# Reshaping a minibinder against a DUF6285 protein

The target is a DUF6285 domain-containing protein from Phenylobacterium, possibly a single domain of it. The site is mostly helical, mixing hydrophobic patches with polar and charged side chains.

Target sequence: MITHPRTEELVESVRLWIDEIRPTLDPRNAFLARVAANALATVHRELTHGPDAEADAVRLVSGLLDREGGHAELNSELCDRIRSGDFTVETPGLLAALAVMARNQLAIDQPNYKPEGSL

Starting 92-residue minibinder: MDIDIFFSEDKKNVLAVTDSGIYFFEPSKNGKAYHVFFFTNDNPFKFVIFPRGLSADEKNKEKFKKFIEKIEKGNYLDILLELNDFEEEFFQ

Computed backbone of the complex, before any changes:
Amino acid sequence: MITHPRTEELVESVRLWIDEIRPTLDPRNAFLARVAANALATVHRELTHGPDAEADAVRLVSGLLDREGGHAELNSELCDRIRSGDFTVETPGLLAALAVMARNQLAIDQPNYKPEGSL
Amino acid sequence: MDIDIFFSEDKKNVLAVTDSGIYFFEPSKNGKAYHVFFFTNDNPFKFVIFPRGLSADEKNKEKFKKFIEKIEKGNYLDILLELNDFEEEFFQ
């Protein structure tokens, strides 16, 4: 079966192969293979769900800055405003917006992790 | 590197800015660690755990800076190894 699948399908195929061979590896390489498989699973979720999370981040940061822009442009301006002191940790809504963005990232990066539970 | 670090008044959160973007530190529920979120364009990972229950104040500023420098200078394999050690401890 030789096809040229979409990027996220290719990543998932490699991850599944790593999981298939992992039990045959010595302990050090089995550990490293598990780390690699976890990384590919994260990349797969980012490719699949990342665009929506980025759109949400753009919406949140646009609201803080009261302007439109692309993600990189808005993030750069947010950084500038924090470095200059225009925004501080006490700026209304700043930490709350970052916390929402953080929860969106966590759902992609570590969907089984419950920050309110264990850590 | 230029790392600007700011601490919330309640000493729970750390906000840091580098040339790469924003780092947001949020204490874990039990206070033994920080959840560290990266809002950067250059790092392929968006989340790590910093397993140190340090108060978020000026006396610990260099420890937070050292951690950020490690993230900025390290390759992604080093970061993944730290994440997997932490996950094994808490996810079994």

All structures and outcomes here are computed, not measured, so real binding may differ. Each step alters the incumbent, the best design so far, and its changes carry forward only if computed binding goes up.

## Step 1: Leu15→Trp, Ser28→Glu, Phe38→Thr

Problem: Binder Leu15, on strand 2, rests against target Ile82 and Val89. The binder's loop Ser28 touches target Leu119, while its Phe38 has no steady partner. What do these replacements do?

Solution: Computed binding goes down sharply, and no reliable pose emerges. Tryptophan may be too bulky for leucine's place, although the three changes cannot be separated.

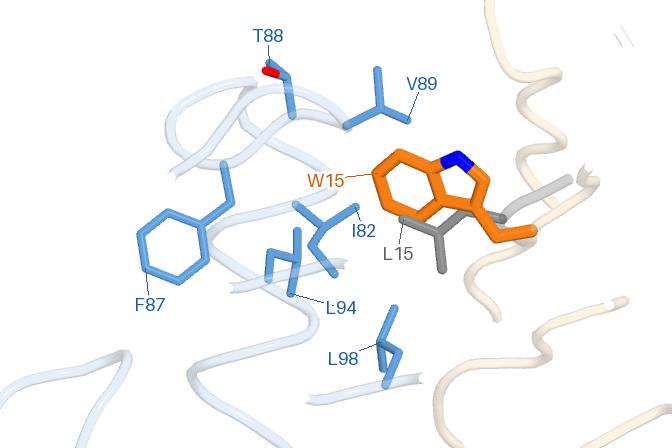
Leu15→Trp near target Ile82, Val89 and Leu98, with the old side chain gray, the new one orange and target residues blue. The close-ups each come from a single predicted structure, whose polar contacts are dashed; the text counts only contacts that most of the models share.

## Step 2: Ala33→Ile, Phe39→Val

Problem: Binder Ala33, in a loop, grazes target Leu119. On strand 4, binder Phe39 covers target Leu98, Met101 and Ala102, and its backbone hydrogen-bonds to Asn75. How do two branched side chains fare?

Solution: Computed binding holds about level. Binder Ile33 grazes target Tyr113, and Val39 only brushes target His71 and Asn75. The ring's packing therefore appears dispensable.

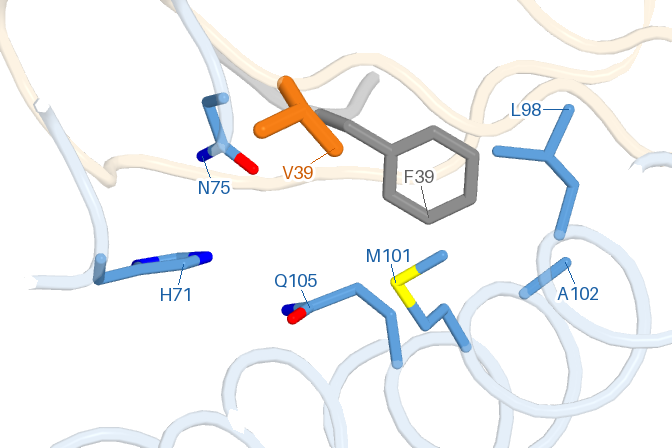
Phe39→Val among target His71, Asn75, Leu98 and Met101.

## Step 3: Val17→Ile, Glu26→Tyr, Asp85→Leu

Problem: On the binder's strands, Val17 meets target Cys79, Ile82 and Arg83, and Glu26 forms a salt bridge with target Arg103. Binder Asp85 skims target Phe31. What follows from more hydrophobic replacements?

Solution: Computed binding goes down. Binder Ile17 loses target Cys79 and a backbone hydrogen bond to Arg83, while Tyr26 trades the bridge for target Ala102 and Leu119. Binder Leu85 stays peripheral. A poorer fit along the strands is plausible.

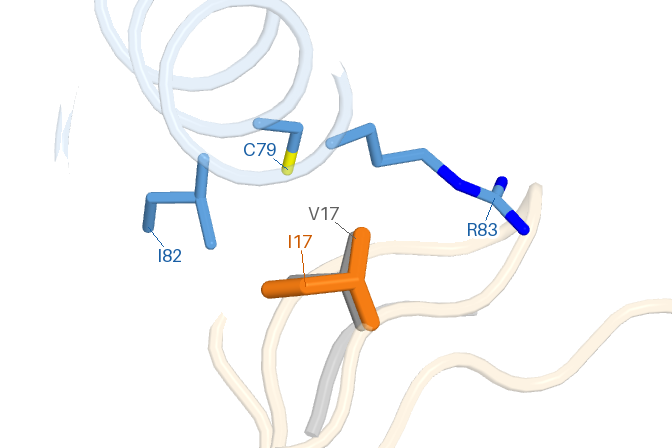
Val17→Ile beside target Cys79, Ile82 and Arg83.

## Step 4: Leu15→Tyr, Thr18→Trp

Problem: On binder strand 2, Leu15 contacts target Ile82 and Val89, and Thr18 hardly reaches target Arg83. What happens when both become aromatic?

Solution: Computed binding goes down steeply, leaving the binder's placement uncertain. As in step 1, a large ring at position 15 may crowd the interface, though binder Trp18 could also be responsible.

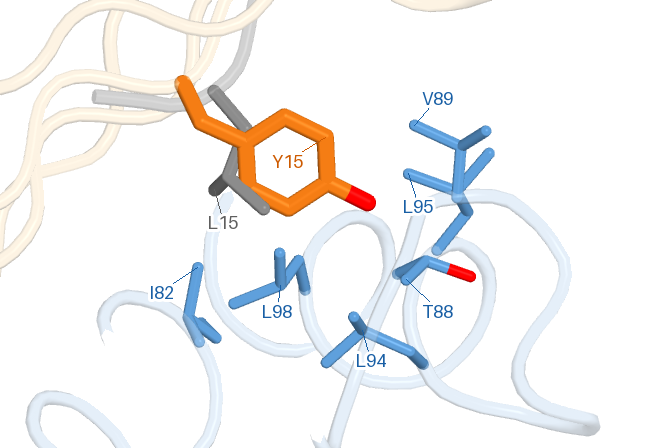
Leu15→Tyr near target Ile82, Val89 and Leu95.

## Step 5: Phe6→Leu, Phe39→His

Problem: Binder Phe6, on strand 1, leans on target Ile82, and Phe39 covers target Leu98, Met101 and Ala102. How do leucine and histidine compare?

Solution: Computed binding goes down. Both new side chains make only glancing contact. Since step 2 tolerates losing the ring at 39, suspicion falls on position 6, although histidine may carry its own cost.

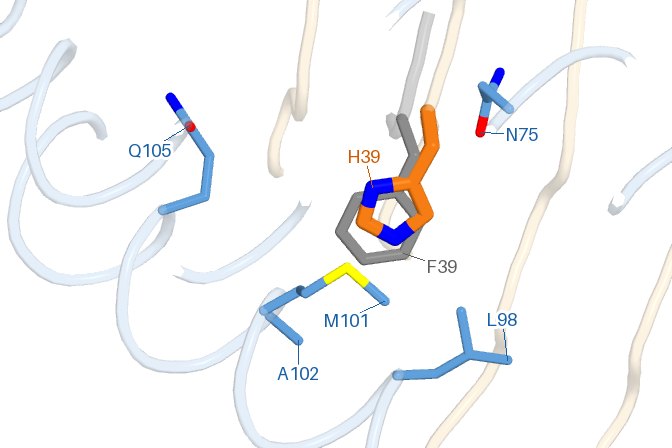
Phe39→His facing target Asn75, Leu98 and Met101.

## Step 6: Phe7→Pro, Phe90→Ile

Problem: Binder Phe7, on strand 1, brushes target Val89, and Phe90, on helix 2, touches target Leu119. What does removing both rings do?

Solution: There is little movement in computed binding. Binder Pro7 still brushes target Val89, while Ile90 reaches target Tyr113 as well as Leu119. Neither ring seems essential.

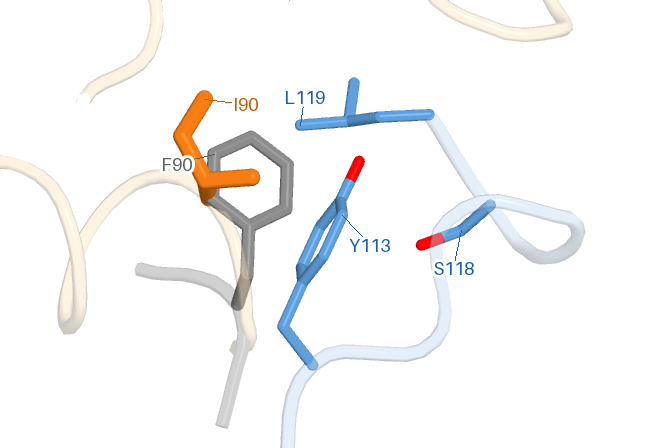
Phe90→Ile beside target Tyr113 and Leu119.

## Step 7: Val48→Ala, Leu83→Lys, Asn84→Glu

Problem: Binder Val48, on strand 5, and Leu83, on helix 2, lack steady target contacts. Binder Asn84 touches target Val35 and hydrogen-bonds to Asn38. What comes of trimming the strand residue and adding charges to the helix?

Solution: Computed binding goes up, and all three changes enter the incumbent. Binder Lys83 forms a salt bridge with target Asp109. Binder Glu84 keeps the old contacts, adds target Phe31 and bridges to Arg34. Matching opposite charges probably helps, though binder Ala48, still without a partner, could contribute indirectly.

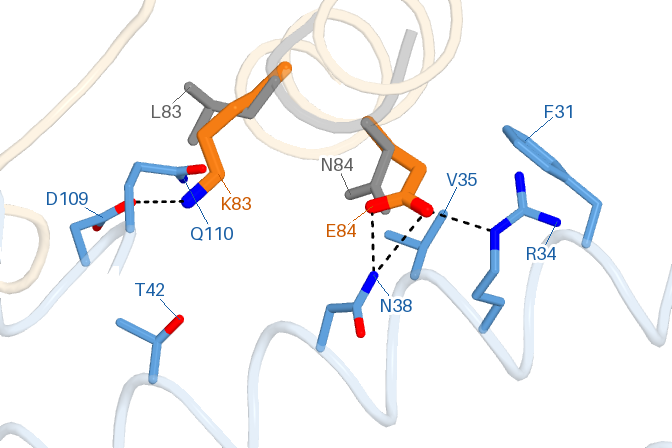
Asn84→Glu and Leu83→Lys with target Arg34, Asn38 and Asp109.

## Step 8: Glu26→Arg, Phe47→His

Problem: Binder Glu26 pairs with target Arg103, and Phe47, on strand 5, lies against target Leu106, Asp109 and Gln110. How do a reversed charge and a more polar ring fare?

Solution: Computed binding is essentially unchanged. Binder Arg26 gives up the bridge but touches target Ala99 and Leu119, and His47 retains target Asp109 and Gln110. The bridge may matter little, or new contacts may compensate.

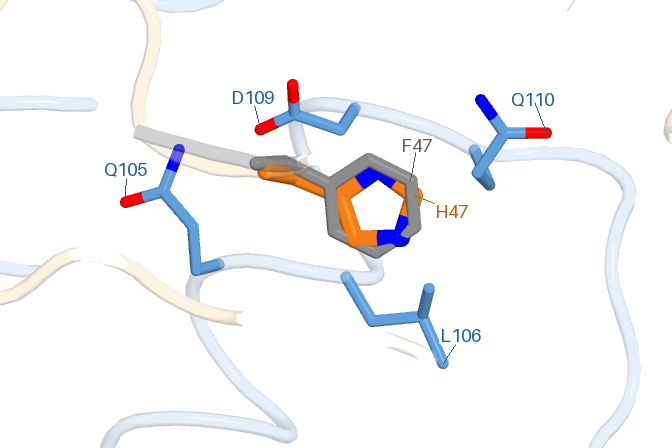
Phe47→His near target Leu106, Asp109 and Gln110.

## Step 9: Asp4→Glu, Phe7→Trp, Glu84→His

Problem: Binder Asp4, on strand 1, bridges to target Arg83, Phe7 grazes target Val89, and Glu84 bridges to target Arg34. What results from changing all three?

Solution: Computed binding goes down a long way. Binder Glu4 scarcely reaches target Arg83, and Trp7 remains marginal. Binder His84 keeps its packing and hydrogen bond but has no salt bridge. The two lost bridges are the likely cause, and at position 4 keeping the charge does not preserve the pairing.

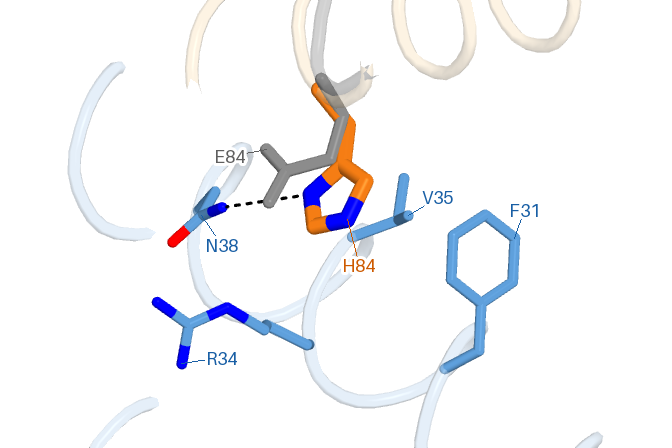
Glu84→His beside target Phe31, Arg34, Val35 and Asn38.

## Step 10: Phe37→Leu, Lys46→Asn, Lys83→Met

Problem: Binder Phe37, on strand 4, covers target Ala102, Gln105 and Leu106. The binder's loop Lys46 touches target Glu46 and Gln105, and its Lys83 pairs with target Asp109. What happens without the ring and both charges?

Solution: Computed binding goes down markedly. Binder Leu37 meets target Met101 and Ala102, Asn46 hydrogen-bonds to target Ala102 and Asp109, and Met83 touches target Gln110. These contacts apparently cannot replace what is lost, notably the Asp109 bridge.

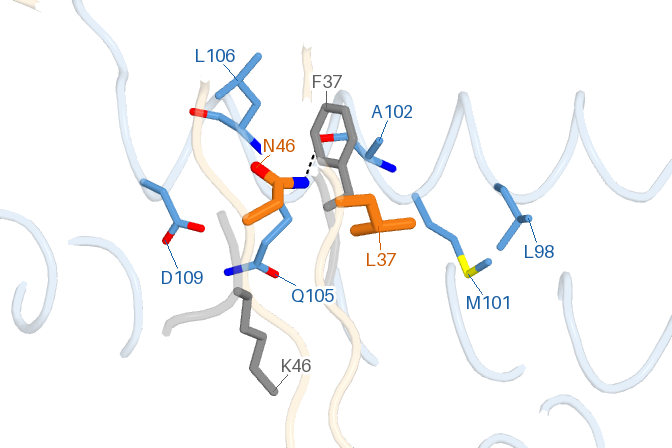
Lys46→Asn and Phe37→Leu near target Ala102, Gln105 and Asp109, with the old binder overlaid on the new pose.

## Step 11: Asp4→Asn, Phe6→Tyr, Leu15→Gly

Problem: Binder Asp4 pairs with target Arg83, while binder Phe6 and Leu15 share target Ile82. How does this cluster respond to three replacements?

Solution: Computed binding goes down heavily, with no dependable pose to inspect. Neutralizing the acid, adding a hydroxyl and deleting leucine's side chain could each hurt, and glycine may also loosen the strand.

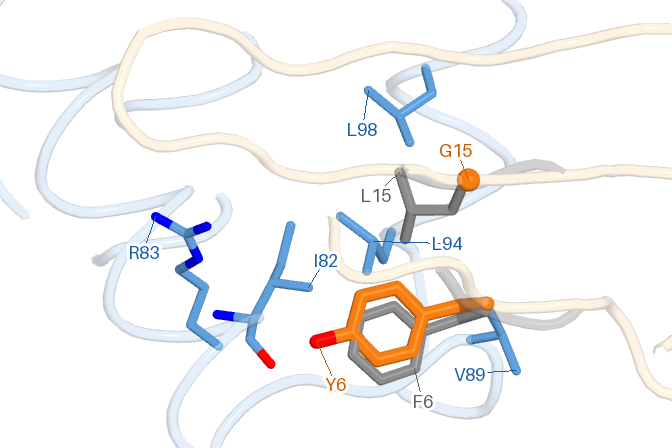
Leu15→Gly and Phe6→Tyr near target Ile82, Arg83 and Val89, with the variant overlaid on the earlier pose.

## Step 12: Phe39→Gln, Phe90→Tyr

Problem: Binder Phe39 sits against target Leu98, Met101 and Ala102, while binder Phe90 has no steady partner in the incumbent. What do more polar side chains do here?

Solution: Computed binding goes up, so both changes join the incumbent. Binder Gln39 hydrogen-bonds to target His71 and Asn75, and Tyr90 settles against target Gln110 and Tyr113. Glutamine's flexible amide may reach polar partners that valine and histidine only brush, but either change could supply the gain.

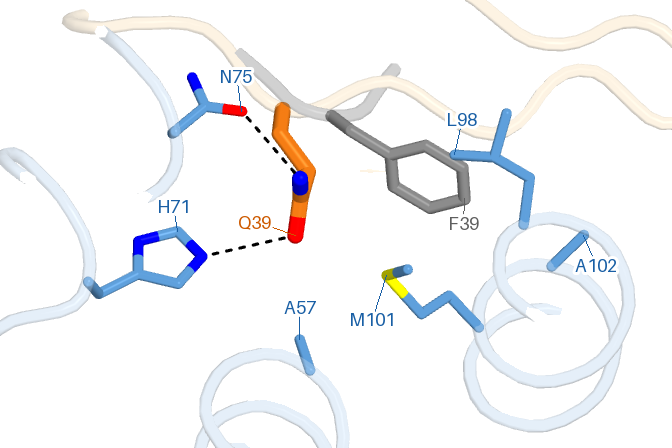
Phe39→Gln among target His71, Asn75, Leu98 and Met101.

## Step 13: Lys83→Met, Glu84→Gln

Problem: Binder Lys83 and Glu84 bridge to target Asp109 and Arg34, respectively. How do neutral residues of similar size compare?

Solution: Computed binding goes down sharply. Binder Met83 touches target Gln110, and Gln84 still meets target Arg34 and hydrogen-bonds to Asn38, but both bridges vanish. With size largely preserved, charge looks like this pair's main contribution.

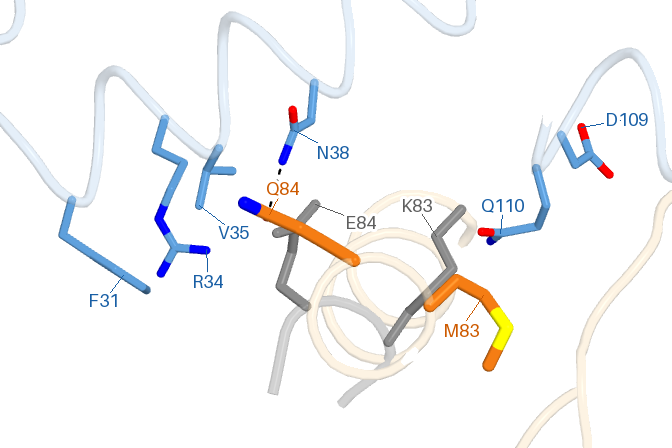
Glu84→Gln and Lys83→Met with target Arg34, Asn38, Asp109 and Gln110.

## Step 14: Asp4→Tyr, Phe47→Asn

Problem: Binder Asp4 pairs with target Arg83, and Phe47 now covers target Gln105, Leu106 and Asp109. What follows from adding one ring and removing another?

Solution: Computed binding goes down by a wide margin. Binder Tyr4 merely rests on target Arg83, and Asn47 keeps only target Asp109. The bridges from binder Asp19 and Lys83 also disappear, suggesting that disruption spreads through both charged regions.

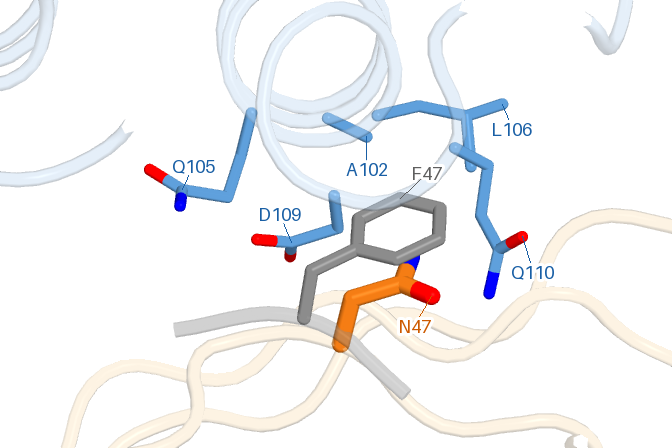
Phe47→Asn facing target Gln105, Leu106 and Asp109.

## Step 15: Phe24→Tyr, Lys46→His

Problem: Binder Phe24, on strand 3, lies among target Leu95, Leu98, Ala99 and Ala102. Binder Lys46 now bridges to target Glu46 and Glu54. How do tyrosine and histidine fare?

Solution: Computed binding goes down. Binder Tyr24 keeps the same neighbors, whereas His46 loses both bridges and only skims target Gln105. The cost may come from the lost charge, a hydroxyl in hydrophobic surroundings, or both.

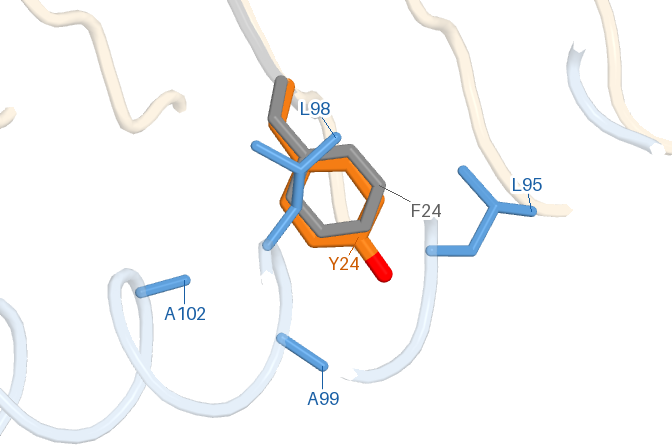
Phe24→Tyr among target Leu95, Leu98, Ala99 and Ala102.

## Step 16: Asp4→Trp, Glu26→Leu, Lys83→Tyr

Problem: Binder Asp4, Glu26 and Lys83 pair with target Arg83, Arg103 and Asp109, respectively. What happens when all three become neutral?

Solution: Computed binding goes down. Binder Trp4 and Leu26 lie against the same arginines, and Tyr83 hydrogen-bonds to target Gln110. These contacts may partly offset the missing bridges, but they do not clearly explain why the drop is milder than in step 14.

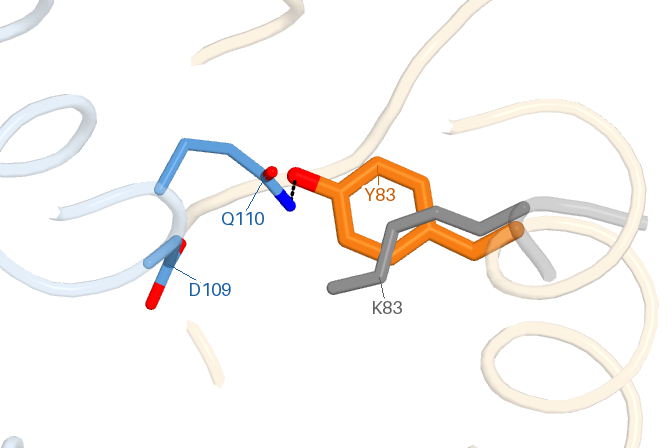
Lys83→Tyr beside target Asp109 and Gln110.

## Step 17: Phe37→Met, Phe91→Thr

Problem: Binder Phe37 contacts target Met101, Ala102 and Gln105, and Phe91, on helix 2, touches target Gln110. What is the effect of replacing these rings?

Solution: Computed binding stays roughly where it is. Binder Met37 keeps the same partners, while Thr91 has no steady contact. Flexible methionine seems able to stand in at 37, and the ring at 91 appears expendable.

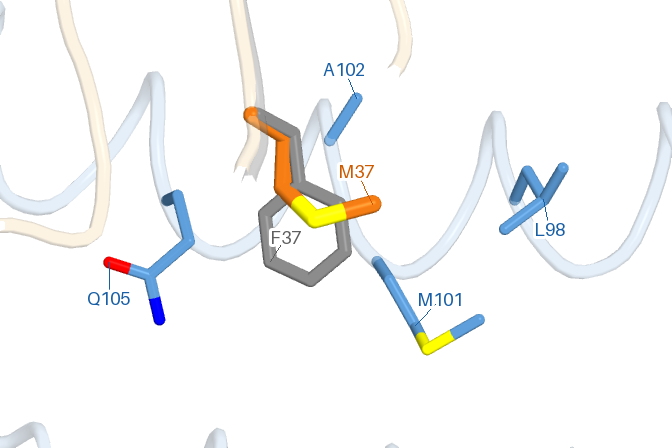
Phe37→Met against target Met101, Ala102 and Gln105.

## Step 18: Ser8→Leu, Gly21→Trp

Problem: Binder Ser8, in a loop, skims target Val89 and Leu95, and Gly21, on strand 3, grazes target Asn75 and Cys79. What does added bulk do?

Solution: Computed binding goes down steeply, and the binder shifts. Its Leu8 settles on target Val89 and its Trp21 only grazes target Cys79. Binder Asp19 loses its bridge, and Phe24 leaves target Leu95 and Leu98. The bulk may lever the sheet out of position.

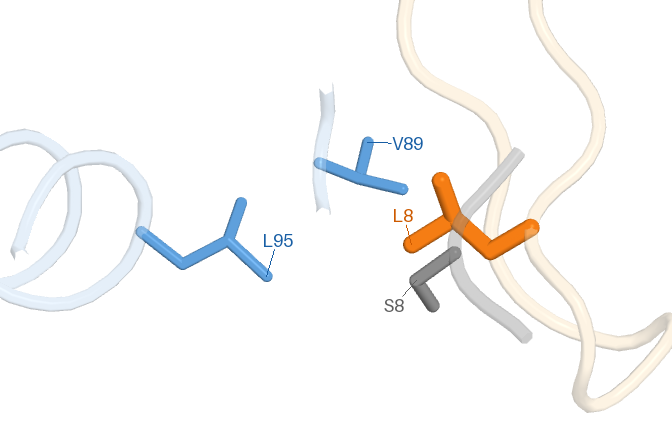
Ser8→Leu near target Val89 and Leu95.

## Step 19: Asp2→Trp, Glu87→Trp

Problem: Binder Asp2, in a loop, holds target Arg83 by a salt bridge and a backbone hydrogen bond. Binder Glu87, on helix 2, brushes target Asn38. How do two tryptophans fare?

Solution: Computed binding goes down greatly, and the pose moves. Neither tryptophan makes much contact, and binder Asp4 and Asp19 also lose their bridges to target Arg83. Breaking up this acidic cluster is the probable cause.

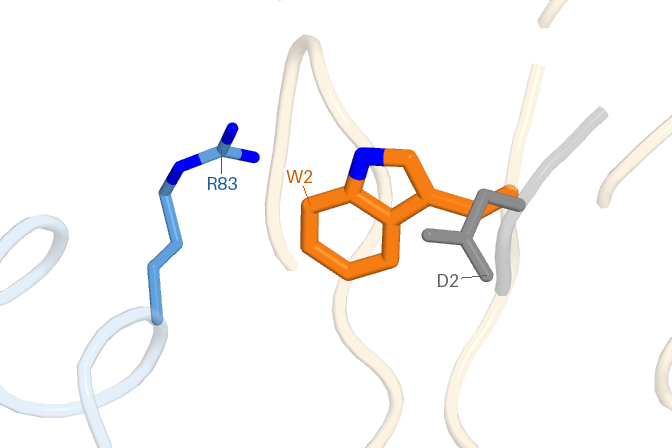
Asp2→Trp beside target Arg83, with the old binder overlaid on the new pose.

## The resulting design

The best design comes from step 12 and carries Phe39→Gln, Val48→Ala, Leu83→Lys, Asn84→Glu and Phe90→Tyr. Its computed binding is far above the starting design's, and its interface is confidently predicted.

Final sequence: MDIDIFFSEDKKNVLAVTDSGIYFFEPSKNGKAYHVFFQTNDNPFKFAIFPRGLSADEKNKEKFKKFIEKIEKGNYLDILLEKEDFEEEYFQ

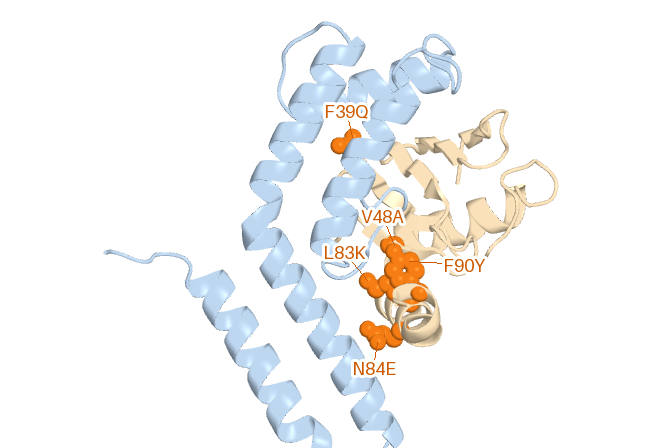
The final complex, with the target pale blue, the binder pale orange and side chains that differ from the start as orange spheres.

## What this target wants from a binder

The predictions favor a hydrophobic sheet face bordered by matched charges. Binder Phe6, Leu15, Val17, Ile22 and Phe24 cover the patch around target Ile82, Val89 and Leu98, while phenylalanine or methionine suits binder position 37.

Around that face, they favor aspartates at binder positions 2, 4 and 19 for target Arg83, lysine at 83 for target Asp109, glutamate at 84 for target Arg34, and probably lysine at 46 for target Glu46 and Glu54. Binder Gln39, hydrogen-bonding to target His71 and Asn75, is favored together with binder Tyr90. Binder positions 26 and 91 look more forgiving.

The predictions disfavor aromatic residues or glycine at binder position 15, added bulk at 8 and 21 together, and trading the main salt bridges for neutral contacts. Because every step combines changes, each single-position preference remains an inference.